Engineer: An aspartate on one of the target's helices sits within reach of both CDR1 and CDR2 of our nanobody. The target is a bacterial MEKHLA domain-containing protein.

Target sequence: MTPFDDDFAELLLSSHLRLVGEPLCPTEWQSGPDAARWLYEKAPFGLLAHDTSADPRFLYANSTAQGCFGYSWDEFVGLPSRLSARPDGQEDRDAFVRAVTVDHFATGYRGLRVGRNGRPFWIEDVTMWDLMDAGGGIHGQAAVFRSWRPADD

Starting nanobody: EVQLLESGGGLVQPGGSLRLSCAASGFKLSDFYTSWVRQAPGKGPEWVSGITSNGGSTNYADSVKGRFTISRDNSKNTLYLQMNSLRAEDTAVYYCAKIRRDKGKPGRKYRGQGTLVTVSS

Here is the predicted structure of the unmutated complex.
Amino acid sequence: MTPFDDDFAELLLSSHLRLVGEPLCPTEWQSGPDAARWLYEKAPFGLLAHDTSADPRFLYANSTAQGCFGYSWDEFVGLPSRLSARPDGQEDRDAFVRAVTVDHFATGYRGLRVGRNGRPFWIEDVTMWDLMDAGGGIHGQAAVFRSWRPADD
Amino acid sequence: EVQLLESGGGLVQPGGSLRLSCAASGFKLSDFYTSWVRQAPGKGPEWVSGITSNGGSTNYADSVKGRFTISRDNSKNTLYLQMNSLRAEDTAVYYCAKIRRDKGKPGRKYRGQGTLVTVSS
Repeated sequence: MTPFDDDFAELLLSSHLRLVGEPLCPTEWQSGPDAARWLYEKAPFGLLAHDTSADPRFLYANSTAQGCFGYSWDEFVGLPSRLSARPDGQEDRDAFVRAVTVDHFATGYRGLRVGRNGRPFWIEDVTMWDLMDAGGGIHGQAAVFRSWRPADD
Repeated sequence: EVQLLESGGGLVQPGGSLRLSCAASGFKLSDFYTSWVRQAPGKGPEWVSGITSNGGSTNYADSVKGRFTISRDNSKNTLYLQMNSLRAEDTAVYYCAKIRRDKGKPGRKYRGQGTLVTVSS
């Protein structure tokens, strides 16, 4: 899959609208040939997706997420998603995980992450949702984060 | 055993209304996201509407927004789809569906036999 795959962009857009109930991108980009490029190159948020395997691996990272983590596309895709996260110890994590498990999405999460340089940073205003197609098939899980900041220390 | 049984389909004129029902057994609708999916002859499945486990959020495909309403009666363990202002393009077999995704496992998909809705003048 390339970063500009139109079918994957359609899955991202349609699953977000279907589950979260809001458009992922501006209204003029709901579908069509430029949606994939906007999500990858222009979106002001980080966008990530991983597969459904037992040890999920990244399938997608837009350019904003690549900048935040310090990974290129080729470094991100195939990386186990667990390697970019740190335990955050927050009580609301269990409720967030339960909501994603039961309802296929959750919003308002904050998580501690680590990229190439090993220094932790927060991703904030996180929405996570299952990549659910029109027939109910689940192809992975996506997340957007709309802000990020260095962790203190 | 999980079972879903759709009913309420039939022949209706354009502009008419139907109410579909989905009786669930083997699980509580209040524990899962559930949805209506339709499939027109010769086409792939189309998601129509969904409702969250607690009933606090409902979502609709653009093609049905403002015309269809999903609802649920937990005491009867039954999911509903109220369909108003029906159009020829709404002709399809309608299914209710349940999916639960466990991390590291494929999601299990459940749907019934479906109920046929035909919109014809």

Analyst: That is target D103, numbering sequentially along each chain, with no antibody scheme. Binder Y33, T52 and S53 meet it, while CDR3 and the framework lie along target residues D130 to I138. All structures and binding effects here are computed predictions, not laboratory measurements.

Engineer: Each round alters the parent, the best design so far. Binder F32 grazes target V102 and D103, and binder S53 hydrogen-bonds to D103 through backbone and side chain. Is F32→Y + S53→D a gain in affinity?

Analyst: No, predicted affinity falls sharply, and no reliable pose emerges. A carboxylate beside target D103 would probably be repelled, though either swap could contribute.

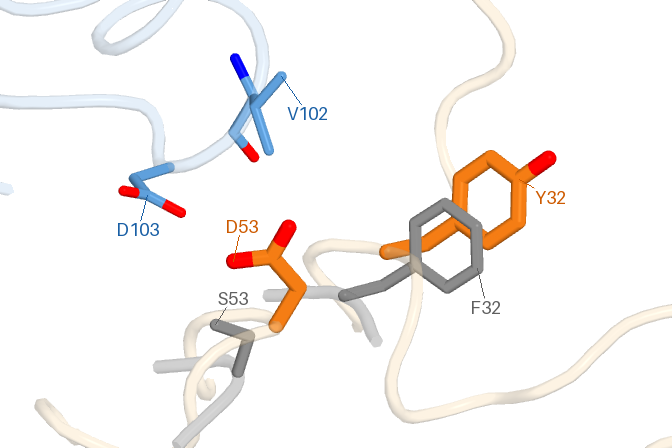
F32→Y + S53→D beside target V102 and D103, with old side chains gray, new ones orange and target residues blue. Here and below, any dashes link polar atoms that lie close in one sampled model; the text follows the consensus of the predictions, so the two can differ.

Engineer: Binder N59, in CDR2, hydrogen-bonds to the backbone of target R18 and L19, while R100 in CDR3 has no stable partner. Any binding penalty from N59→D + R100→L?

Analyst: Yes, a large predicted penalty, with the binder's placement uncertain. Aspartate lacks asparagine's hydrogen-bond donor, which that backbone may need.

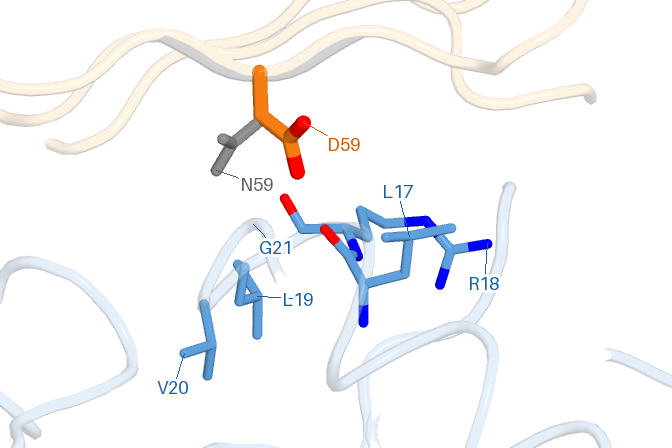
N59→D, laid onto the parent's pose, near target L17 through G21.

Engineer: Binder R101, in CDR3, forms a salt bridge with target D130 and rests against I138. Together with another swap at binder N59, as N59→Q + R101→T, does replacing it help or hurt?

Analyst: The pair hurts in the prediction, leaving no dependable pose. Glutamine keeps the amide but may overshoot the target backbone. This round cannot separate that from removing the arginine.

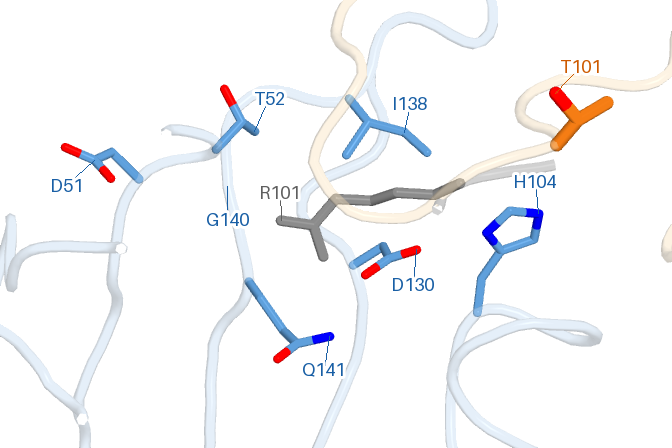
R101→T, laid onto the parent's pose, near target H104, D130 and I138.

Engineer: Back to binder S53, bonded to target D103, and the unengaged binder R100. Does S53→K + R100→L gain affinity?

Analyst: No, modelled affinity drops steeply, and the complex is unresolved. An opposite charge looks attractive beside target D103, but lysine may be too long to replace serine's close hydrogen bond.

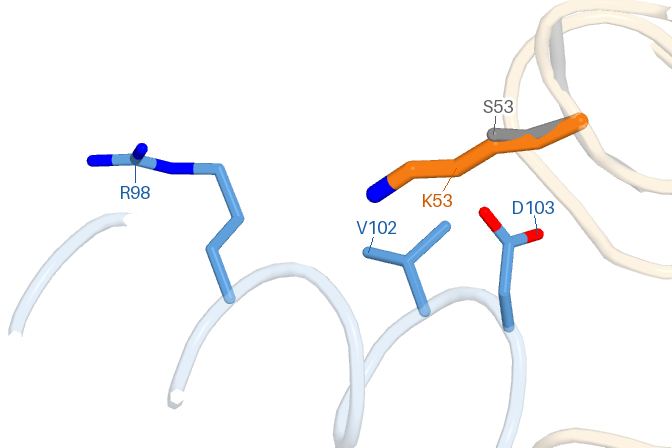
S53→K, laid onto the parent's pose, with target R98, V102 and D103.

Engineer: Binder N59 holds the target backbone, and G104 in CDR3 brushes target T52, S53 and A54. Any penalty from N59→Y + G104→P?

Analyst: Yes, a heavy one is predicted, with no trustworthy contacts to inspect. Tyrosine could crowd the end of the target helix, and proline could distort CDR3.

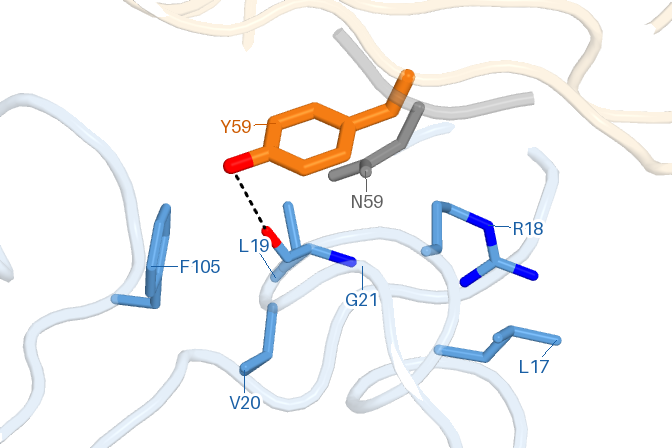
N59→Y near target L17 through G21 and F105.

Engineer: Binder K103, in CDR3, makes no lasting contact with the target. Does K103→P help or hurt?

Analyst: It helps predicted binding, and this becomes the parent. The proline only skims target T101, while binder K109 gains a hydrogen bond to the backbone of target G135. Proline restricts its own backbone, so it may favor a useful loop shape.

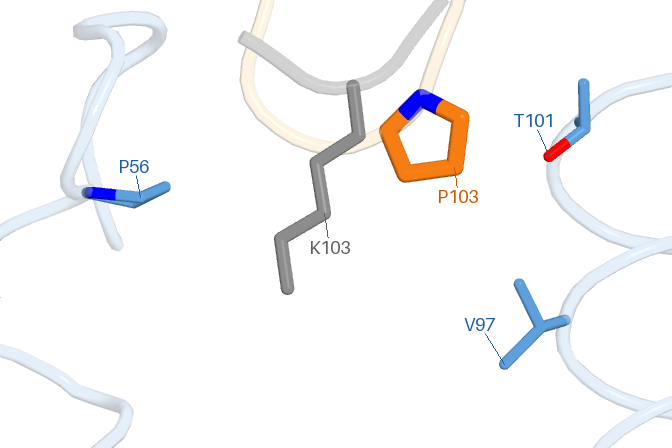
K103→P with target P56, V97 and T101.

Engineer: Binder I99, in CDR3, lies against target H104, M132, G136 and I138, and binder R101 still meets D130 and I138. Is I99→P + R101→T a gain in affinity?

Analyst: Yes, predicted affinity improves greatly, and both swaps carry forward. Binder P99 keeps target H104 and I138, binder T101 only grazes D130 and I138, and binder F32 now settles against target V102. The salt bridge is therefore dispensable here. The thinner CDR3 contacts don't explain the gain; a better loop shape might, but neither swap is isolated.

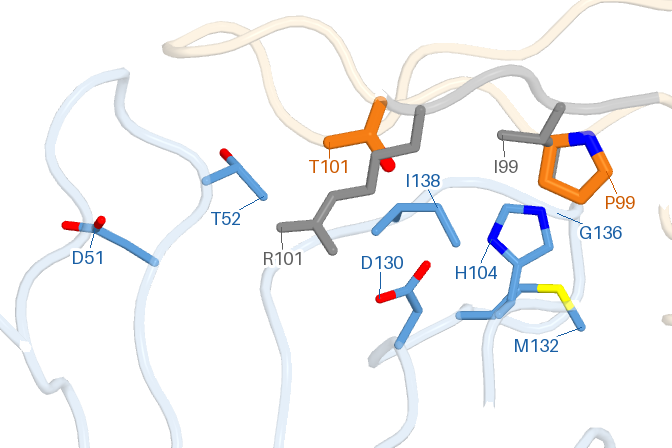
I99→P + R101→T with target H104, D130, M132, G136 and I138.

Engineer: Binder T101 now lightly touches target D130 and I138, and binder N59 still bonds to target R18 and L19. Any penalty from N59→M + T101→N?

Analyst: Yes, a severe computed penalty, without a credible pose. Methionine cannot reproduce the amide's hydrogen bonds, a plausible cause, though its partner swap may matter too.

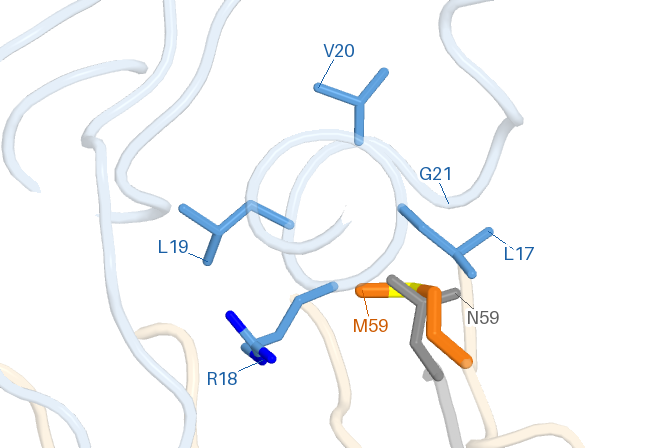
N59→M beside target L17 through G21.

Engineer: Binder Y33, in CDR1, nestles among target L19, D103, H104 and M132, and bonds backbone to backbone with V102. Binder P106 skims target T52, I138 and H139. Does Y33→R + P106→M help or hurt?

Analyst: It hurts badly in the prediction, and no convincing pose remains. Arginine probably suits that partly hydrophobic pocket poorly, and removing the proline may loosen CDR3.

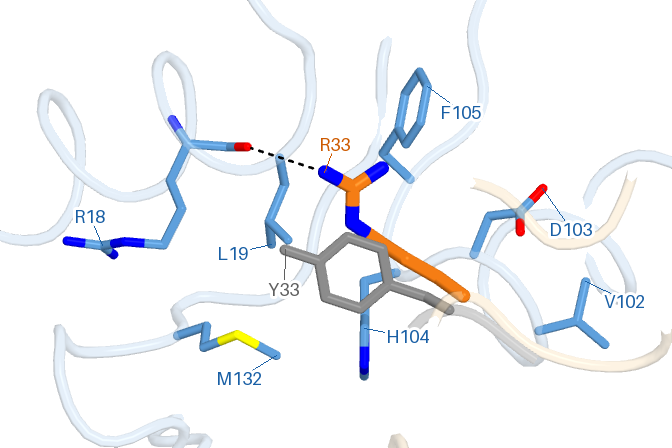
Y33→R among target L19, V102, D103, H104 and M132.

Engineer: Take binder S53 alone, with its hydrogen bonds to target D103. Is S53→M a gain-of-affinity swap?

Analyst: No, it greatly reduces expected affinity, and the binder cannot be placed with confidence. This isolates the position, suggesting that serine's hydroxyl, its small size or both matter.

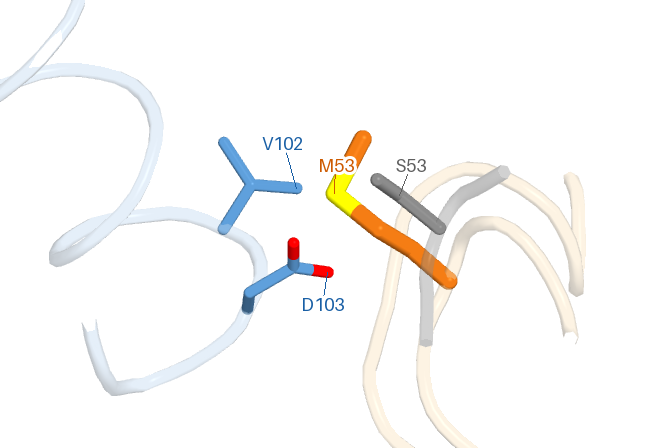
S53→M beside target V102 and D103.

Engineer: Binder G107, in CDR3, shares a backbone hydrogen bond with target I138. Any penalty from G107→A?

Analyst: Yes, a predicted penalty. Alanine makes no stable contact, and binder P99 loses target H104, although binder N59 gains packing against target R18. Glycine may allow a backbone shape or close approach that even a methyl group obstructs.

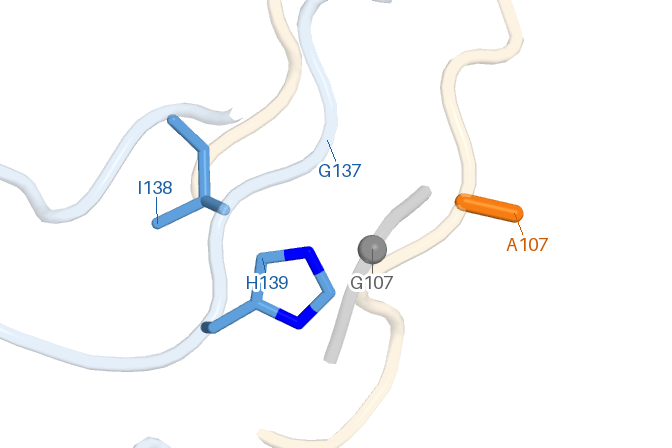
G107→A with target G137, I138 and H139.

Engineer: Consider an aromatic residue where binder S53 bonds to target D103. Does S53→Y help or hurt?

Analyst: It hurts modelled binding greatly, with no reliable pose. Tyrosine has a hydroxyl too, but the ring probably carries it too far out to substitute for serine's.

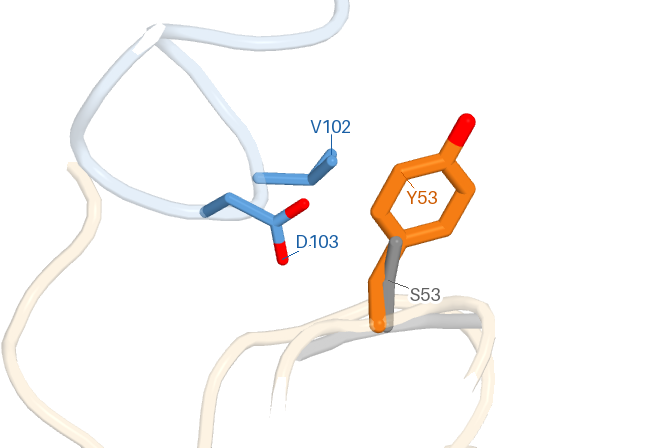
S53→Y beside target V102 and D103.

Engineer: Binder D31, in CDR1, brushes target V102, and binder T52, in CDR2, rests on target D103 and F105. Does D31→E + T52→R gain affinity?

Analyst: Yes, predicted affinity improves, making this the parent. Binder E31 still just brushes V102. Binder R52 keeps the old packing and reaches far enough to hydrogen-bond to the backbone of target L19 and V20, while binder N59 trades target L19 for L17. Helix ends often expose carbonyls that suit arginine, so it is the likelier contributor, though the swaps come together.

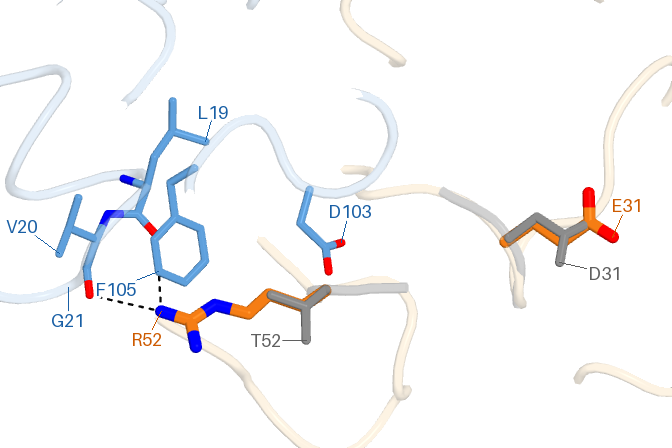
D31→E + T52→R with target L19, V20, D103 and F105.

Engineer: Binder Y33 sits in its pocket by target L19 and H104, and binder G104 now bonds backbone to backbone with target T52. Any penalty from Y33→W + G104→I?

Analyst: Yes, a large one is predicted. Tryptophan keeps tyrosine's contacts, but isoleucine only grazes target T52. Binder P99 gains target M132, yet binder F32 loses V102, and in the framework V37 loses target G135 and W47 loses its backbone bond to target A134. Extra bulk at either position may shift the whole binder.

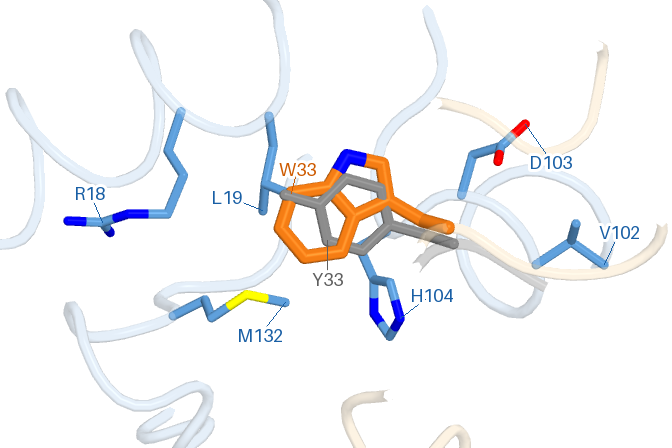
Y33→W among target L19, V102, D103, H104 and M132.

Engineer: Binder P103 now rests on target A54, with binder Y33 in the same pocket. Does Y33→F + P103→G help or hurt?

Analyst: It hurts computed binding. Phenylalanine keeps the pocket contacts, while glycine has no steady partner. Binder P99 gains target M132, but binder F32, N59 and K109 lose target V102, L17 and G137 respectively. A looser CDR3 or the missing hydroxyl could be responsible.

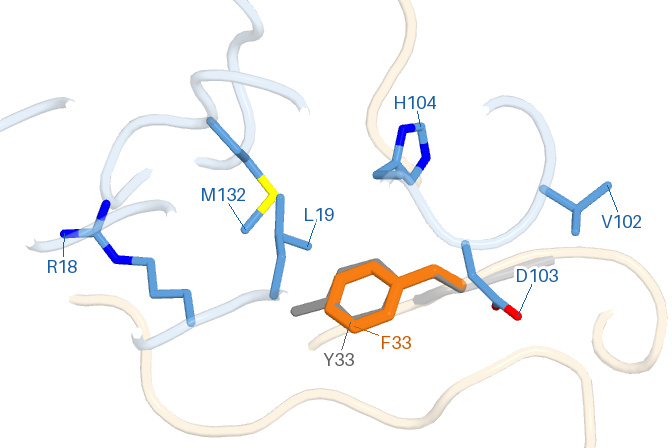
Y33→F among target L19, V102, D103, H104 and M132.

Engineer: Besides binder P103 on target A54, CDR3 has R108 skimming target G136, G137 and I138. Is P103→A + R108→N a gain in affinity?

Analyst: No, predicted affinity is about the same, so the parent stays. Alanine grazes target T52 and asparagine has no stable contact. Binder P99 gains target M132 as binder K109 loses G137. Both swapped positions seem fairly tolerant, unless their effects cancel.

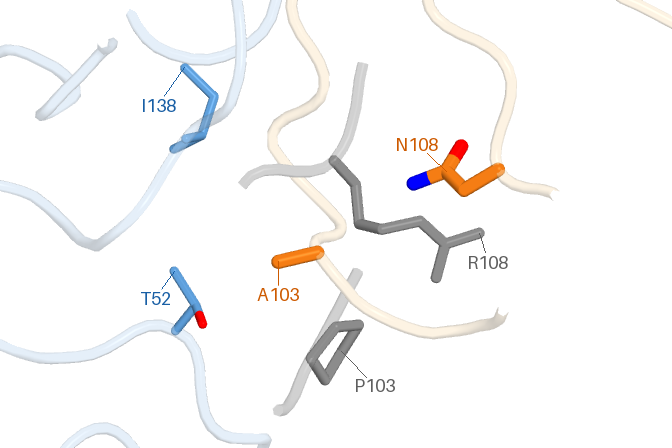
P103→A + R108→N near target T52 and I138, with the parent laid onto the new pose.

Engineer: In this parent, binder S53 still bonds to target D103, and binder T101 lightly touches target I138. Any penalty from S53→Y + T101→V?

Analyst: Yes, a modelled penalty, although a pose holds this time. Tyrosine lies against target V102 and D103, keeping the backbone bond but not serine's side-chain bond. Valine packs against target I138, and binder N59 loses its bond to target L17. The added packing apparently cannot repay the lost hydrogen bonding.

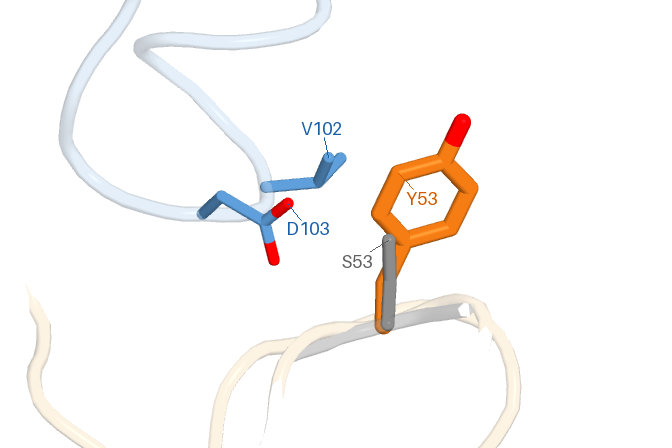
S53→Y with target V102 and D103.

Engineer: Binder Y33 still contacts target L19, D103, H104 and M132, with its backbone bonded to V102. Does Y33→I alone help or hurt?

Analyst: It hurts predicted binding severely, leaving no dependable pose. Hydrophobicity alone seems insufficient, as a short, branched side chain probably cannot span the pocket like a flat ring.

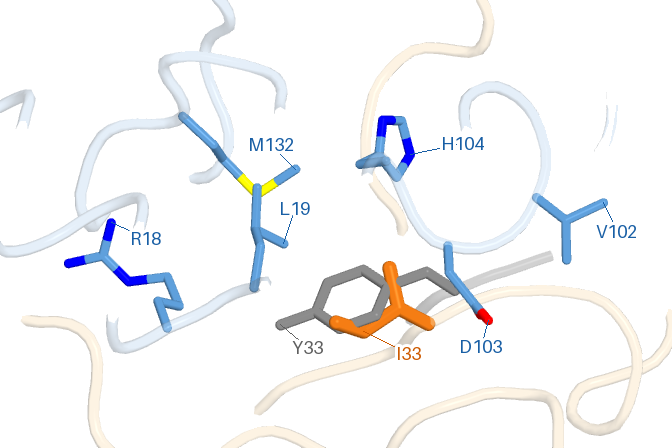
Y33→I among target L19, V102, D103, H104 and M132.

Engineer: Which design ranks highest overall?

Analyst: The one carrying D31→E + T52→R + I99→P + R101→T + K103→P. It is predicted to bind far better than the start, with a confidently modelled interface.

Its sequence: EVQLLESGGGLVQPGGSLRLSCAASGFKLSEFYTSWVRQAPGKGPEWVSGIRSNGGSTNYADSVKGRFTISRDNSKNTLYLQMNSLRAEDTAVYYCAKPRTDPGKPGRKYRGQGTLVTVSS

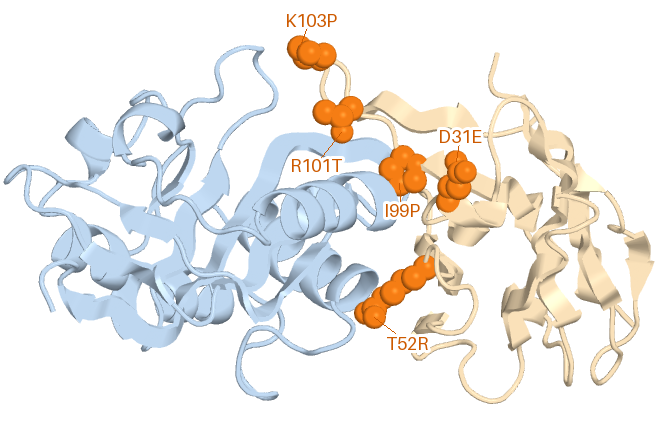
The whole final complex, target pale blue and binder pale orange, with side chains that differ from the start as orange spheres.

Engineer: So what does this target want from a binder?

Analyst: The predictions favor tyrosine at binder position 33, among target L19, D103, H104 and M132, and a small serine at 53 bonding to target D103. They favor hydrogen-bond donors facing the target backbone from L17 to V20, namely binder R52 and N59, though those positions only change in paired swaps.

In CDR3 they favor P99 against target H104 and I138, together with T101, and proline over lysine at 103, where alanine also seems tolerable. Glycines at binder 104 and 107 supply backbone bonds to target T52 and I138. Binder V37, P45, W47 and K109 line the target's A134 to G137 stretch, but are never varied.

The predictions argue against charge or bulk at binder 53, nonaromatic residues at 33 and even alanine at 107. Less certainly, they disfavor other rings at 33 and replacing binder N59 or G104.